Designing a nanobody against a Bacillus sigma-70 region 2 protein

A tryptophan sits near one edge of a helical site on the target, an RNA polymerase sigma-70 region 2 domain-containing protein from Bacillus. Around it lie leucines and other nonpolar residues, a histidine and several aspartates. Every structure and outcome described here is a model prediction, and none is an experimental measurement.

Target sequence: MIRVKDIEIVEGLRKQDMLALHTAIDRYGDLIYKVVHSVLDTAHSKVLVDECVDDILLIVWYNISSYDEKRGKFRNWLISVAKFKAIDYKRKSNKVYQLQEFQQKIYVEGKNVNLTKYEGILSVNIFWEF

Starting nanobody sequence: QVQLVEYGGGSVQAGGYLRLSCVASGSLSDFLLMGWYRQAPGKERELVASIFSTGITLYADSVKGRFTISRDNAKNTVYLQMNSLKPEDTAVYYCAARNRKGSSGRYWGQGTQVTVSS

A model of the two together, with the target as the first chain:
Amino acid sequence: MIRVKDIEIVEGLRKQDMLALHTAIDRYGDLIYKVVHSVLDTAHSKVLVDECVDDILLIVWYNISSYDEKRGKFRNWLISVAKFKAIDYKRKSNKVYQLQEFQQKIYVEGKNVNLTKYEGILSVNIFWEF
Amino acid sequence: QVQLVEYGGGSVQAGGYLRLSCVASGSLSDFLLMGWYRQAPGKERELVASIFSTGITLYADSVKGRFTISRDNAKNTVYLQMNSLKPEDTAVYYCAARNRKGSSGRYWGQGTQVTVSS
């Protein structure tokens, strides 16, 4: 098996090539789970972790244009996206515990995901912290 | 351990349609992505369509507008509806499932033949 460089993964994602997403998962899936677990700190919430990871991968797929090679390495950008989303999940989980309504922002329920919602969440500046 | 079994392959004339099914032995919610690959004689296996556990779908350019992937969680089944079939679609079609882990979570079916005659 030939190892694909990060730049090839990024270029494939920019072109909406499904293989690039699968390659990113092969290379970085375990890292993403590790980051989410370190933030959510919940060994018993497999469902919450799985949902968070799904959202992180959708952000990568739909918002790769916010990654700028001049600002840092792809791996570090990916860690920042994962941390941001996991923090959002932690905050949302606390509100559910308190039965506070807040419509799920954003509506992640269930559909073909509309890019507008992910664009609204992904203000590019919050993913660039190194 | 996961087993994937494909159904629905066969022969059809160009312009026709087929629907493939892939039945999984475990819960579909345990997979990040499921999808269909195909391999024509003498060619490399290529990704045709993928579906996330959330229901979001992705397609290869060569099949957009003609193929639809869908899932039924209650039946643990993923479908590929193939319309407007062309001779170029002739291949063995494989169902695949990917866990939420790296490469160790990938599973394949045995494949089903699709033949499109002109």

Residues are numbered sequentially along each chain, without an antibody numbering scheme. Each trial edits the working design, the best nanobody so far, and is compared with it.

Trial 1. S53V replaces a CDR2 serine that hydrogen-bonds to target D54. The edit probably leaves the binder holding the target less tightly, and the model finds no reliable placement for the variant. Valine has no hydroxyl to offer the carboxylate, a likely reason for the loss.

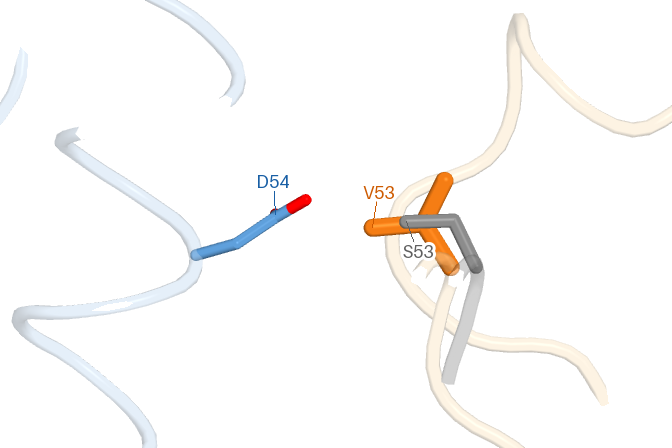
S53V, laid onto the earlier pose beside target D54, with the old side chain gray, the new one orange and target residues blue. In every panel, a dashed line is a polar contact in that particular model; the text counts only contacts that most of the models share.

Trial 2. D30N changes a CDR1 aspartate that grazes target K46. The variant's predicted affinity rises above that of the working design. Binder N30 only brushes target D50, while binder L33 gains contact with target M18 and binder R106 loses its salt bridge to target D26. Removing a negative charge near an acidic surface may be what helps. N30 is carried forward.

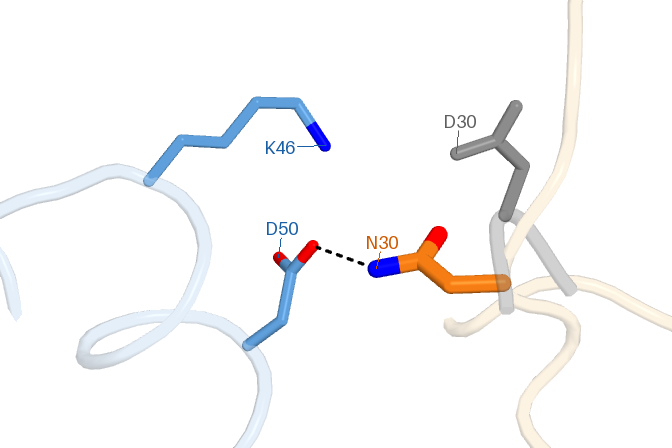
D30N with target K46 and D50.

Trial 3. T54S removes a methyl group from a CDR2 threonine resting against target L58. In the model, the variant seems to bind less strongly. The serine makes no consistent contact, and binder R106 leaves target H22. In this arrangement, the methyl may be what keeps position 54 touching the target.

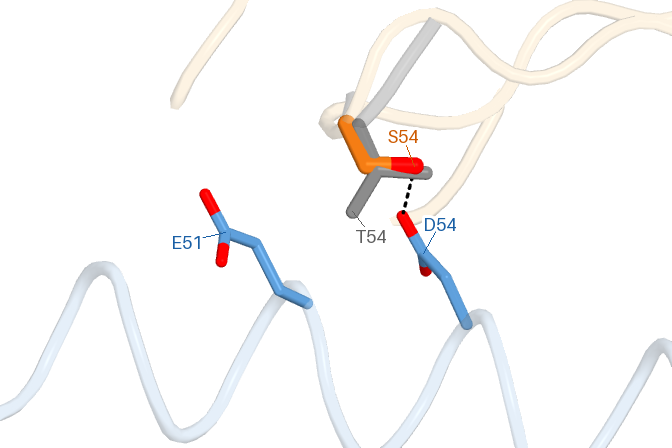
T54S near target E51 and D54, with the old binder laid onto the new pose.

Trial 4. G102R puts a long, positive side chain on a CDR3 glycine that skims target I25 and D26. The computed effect on binding is a loss. The arginine only grazes target D30, and the nanobody moves, gaining contacts at target H22 but separating binder L32 from target D54. Nearby acids evidently do not guarantee a salt bridge, and the loop may accommodate the bulk poorly.

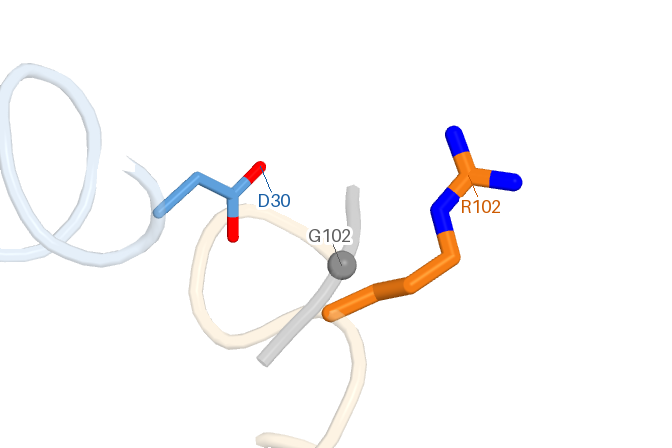
G102R with target D30, the old binder laid onto the new pose.

Trial 5. L32Q alters a CDR1 leucine that lies against target I25, D54 and L57. The edit appears to impair predicted binding. Glutamine hydrogen-bonds to target D54 and still meets L57, but loses I25. The new bond probably does not repay the lost hydrophobic contact.

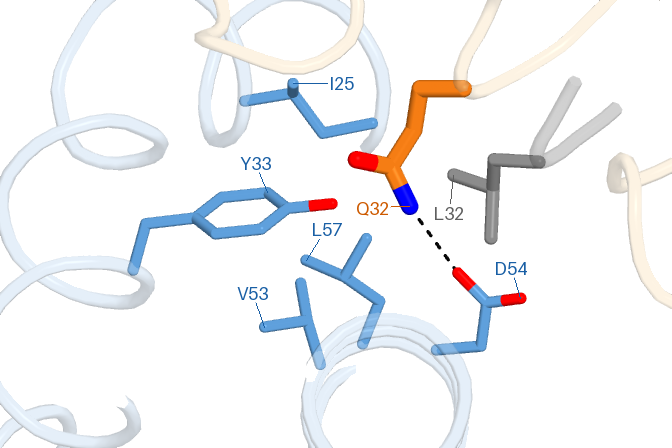
L32Q with target I25, Y33, V53, D54 and L57.

Trial 6. N30D+F52Y restores the aspartate at a position just touching target D50 and adds a hydroxyl to a CDR2 phenylalanine seated on target L21 and L58. Predicted binding deteriorates sharply, and no dependable complex emerges. The reversal presumably surrenders the gain of trial 2. Yet the starting nanobody forms a modelled complex with that same aspartate, which suggests that the tyrosine hydroxyl also sits badly among the leucines.

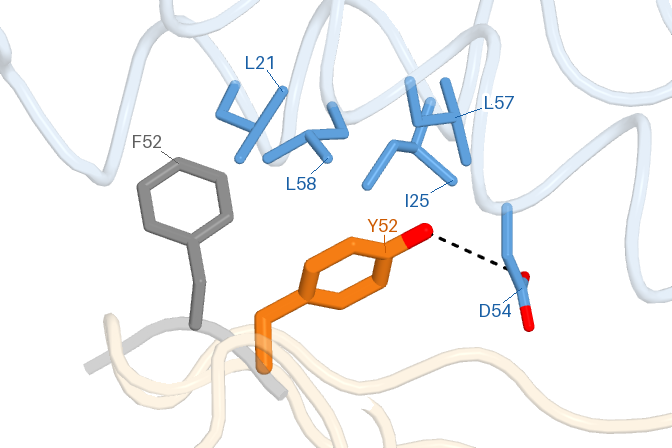
F52Y with target L21, I25, D54, L57 and L58.

Trial 7. R100V replaces a CDR3 arginine that lies along target Y33, D50 and V53 and forms a salt bridge with target D54. The edit is expected to leave the binder attached less tightly. Valine touches target G29, Y33 and V53, and its backbone hydrogen-bonds to that of target D30. The salt bridge is gone, however, and binder R98 loses hold of target H22. A long, positive side chain seems better suited to this acidic patch.

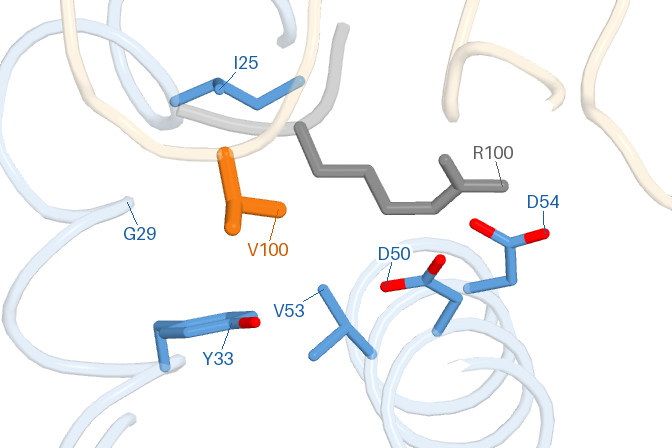
R100V with target G29, Y33, D50, V53 and D54.

Trial 8. R100K+G102Y exchanges the same arginine for lysine and puts an aromatic ring on the glycine beside target I25 and D26. Predicted affinity sinks far below that of the working design, and the model cannot place the variant with confidence. Lysine keeps the charge but lacks arginine's broad hydrogen-bonding head, while tyrosine may crowd the loop. Either edit, or both, could be responsible.

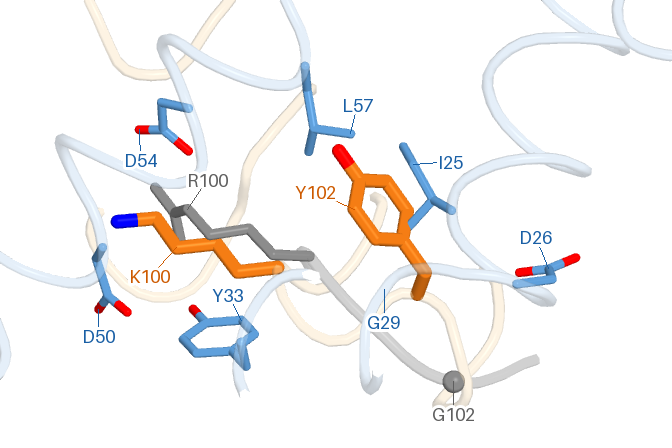
R100K+G102Y, laid onto the earlier pose, with target I25, D26, Y33, D50 and D54.

Trial 9. L58I+R106K changes a CDR2 leucine touching target M18 and W61 and a CDR3 arginine touching target H22. The variant seems, by prediction, to bind about as strongly as the working design. Isoleucine keeps the leucine's partners, and lysine forms a salt bridge with target D26. Both edits preserve side-chain character, which may explain the tolerance. Neither is kept.

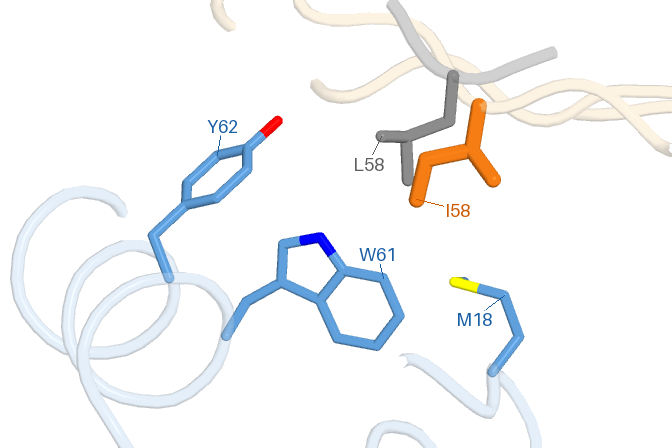
L58I with target M18, W61 and Y62.

Trial 10. I56L+S103L edits a CDR2 isoleucine against target L58 and a CDR3 serine against target D26. The computed result is a gain in binding. Binder L56 reaches target W61 and Y62 as well as L58, and binder L103 rests on target G29. The nanobody resettles, bringing its L33, L47 and S50 onto target H22. Wider hydrophobic coverage is a plausible cause, though the credit cannot be divided between the edits. Both are carried forward.

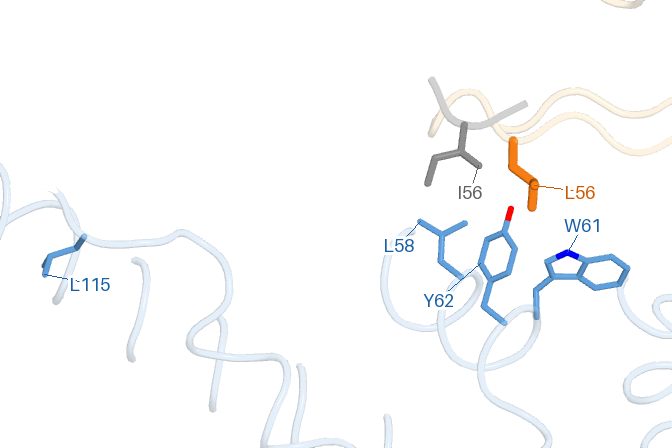
I56L with target L58, W61, Y62 and L115.

Trial 11. L32G+R100M removes the leucine side chain that meets target I25 and L57 and replaces the arginine now paired with target D50 and D54. The combination appears to impair predicted binding severely, leaving no trustworthy model of the complex. Glycine offers no hydrophobic bulk and methionine no charge, so both may contribute.

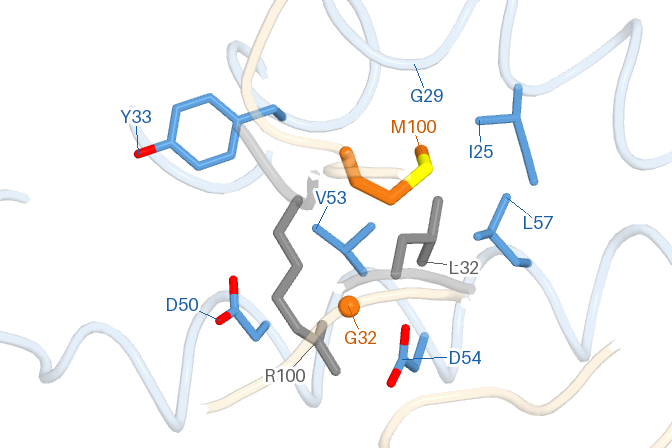
L32G+R100M with target I25, Y33, D50, D54 and L57.

Trial 12. L56R introduces a charge where leucine lies against target L58, W61 and Y62. Modelled binding deteriorates greatly. Arginine retains only target L58, and the nanobody shifts so that its L33, L47 and S50 leave target H22. A compact nonpolar side chain probably suits this aromatic patch better, and may help set the whole binder's orientation.

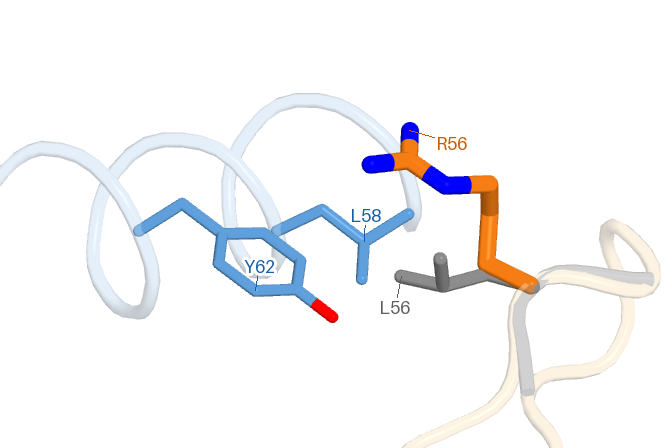
L56R with target L58 and Y62, the old binder laid onto the new pose.

Trial 13. T54S is tried again, with the threonine now touching target D54 as well as L58. The edit probably leaves the binder holding the target just as tightly. Unlike in trial 3, serine keeps the threonine's contacts, so the methyl's value seems to depend on how the nanobody sits. The edit is not kept.

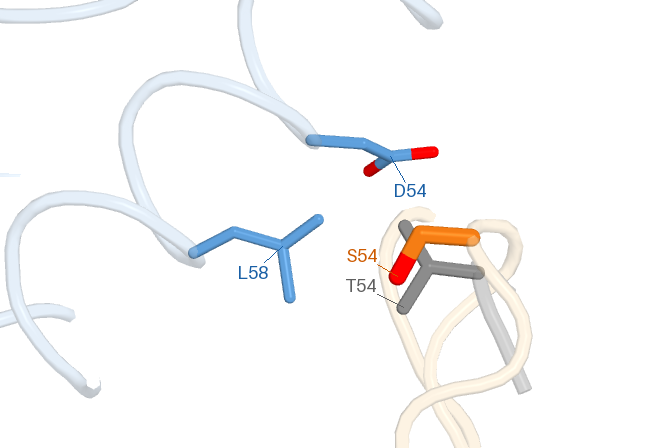
T54S with target D54 and L58.

Trial 14. T54N puts an amide in place of that threonine, against target D54 and L58. Predicted affinity stays level with that of the working design. Asparagine keeps both partners and adds a hydrogen bond to the backbone of target D54, whose benefit may be offset by the cost of shedding water. Threonine stays.

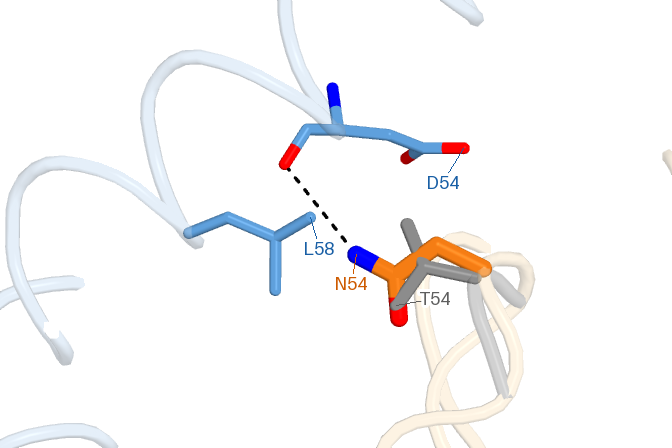
T54N with target D54 and L58.

Trial 15. R100E reverses the charge of the arginine that bridges target D50 and D54. The variant seems to bind less strongly in the model. Glutamate touches target Y33, hydrogen-bonds to H37 and forms a salt bridge with K46, but lies close to the like-charged D50. That repulsion and the lost arginine pairings probably outweigh the new contacts.

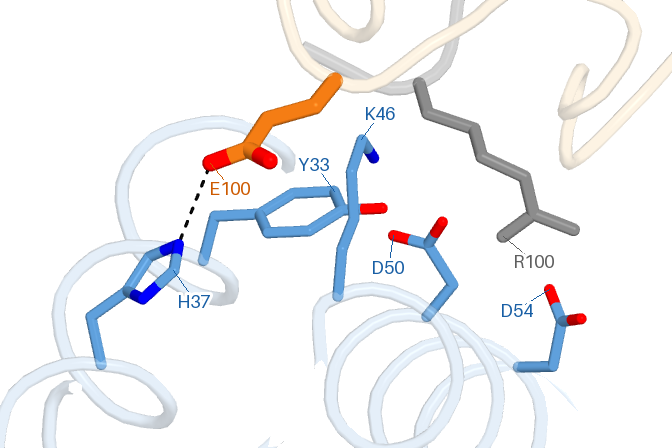
R100E with target Y33, H37, K46, D50 and D54.

Trial 16. M34V shortens a CDR1 methionine that has no lasting contact with the target. The computed effect on binding is a large gain. Valine makes no lasting contact either, so the contacts do not explain the result. This position usually points into a nanobody's core, and valine might steady the loop bearing binder L32 and L33. V34 is carried forward.

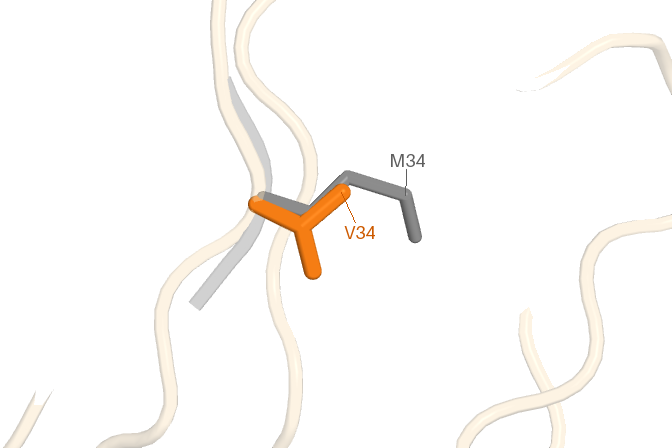
M34V, with no target residue close enough to be drawn.

Trial 17. S53G+T54S trims the serine hydrogen-bonded to target D54 and the threonine touching target D54 and L58. The pair appears to impair predicted binding greatly. Both new residues only skim the target, and binder L32 and F52 lose target I25 while binder L56 loses W61. The missing hydrogen bond is a likely contributor, consistent with trial 1, but T54S has varied in effect and cannot be cleared.

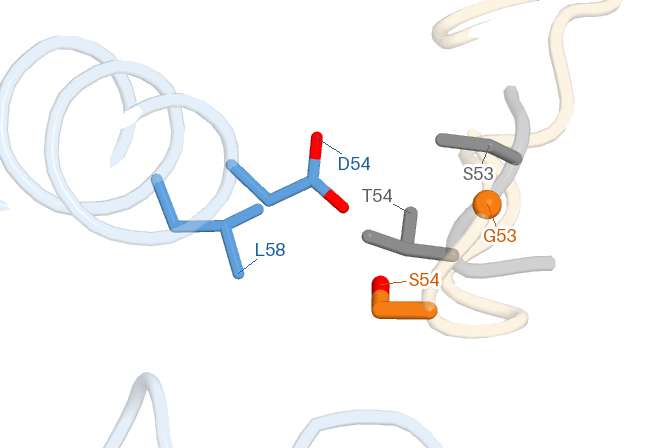
S53G+T54S with target D54 and L58.

The best design overall comes from trial 16 and carries D30N+M34V+I56L+S103L. It is predicted to bind far better than the starting nanobody, and its interface is modelled with confidence.

Final nanobody sequence: QVQLVEYGGGSVQAGGYLRLSCVASGSLSNFLLVGWYRQAPGKERELVASIFSTGLTLYADSVKGRFTISRDNAKNTVYLQMNSLKPEDTAVYYCAARNRKGLSGRYWGQGTQVTVSS

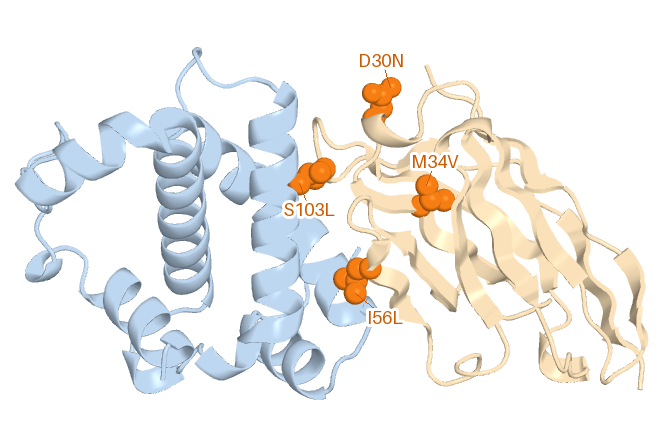
The final complex, with the target pale blue, the binder pale orange and side chains that differ from the start as orange spheres.

For this target, the predictions favor nonpolar side chains over its hydrophobic patches. Binder L32 and F52 cover target L21, I25 and L57, while binder L56 and L58 flank target W61. Binder L103, introduced together with L56, lies on target G29 and Y33. Target H22 is held by binder L33, L47, S50 and R98.

At the acidic patches, the predictions favor positive charges and hydrogen-bond donors: arginine at binder position 100 for target D50 and D54, and serine at 53 for target D54. Binder R98 and R106 pair with target D26. Neutral asparagine is preferred to aspartate at binder position 30, and valine to methionine at 34, even though that residue stays off the target. Binder position 54 accepts serine or asparagine in some settings, and the conservative pair L58I+R106K is tolerated.

The predictions argue against polar or charged replacements at binder positions 32 and 56, and probably 52. They also disfavor removing the hydroxyl at 53, giving up the arginine at 100 and adding bulk at 102.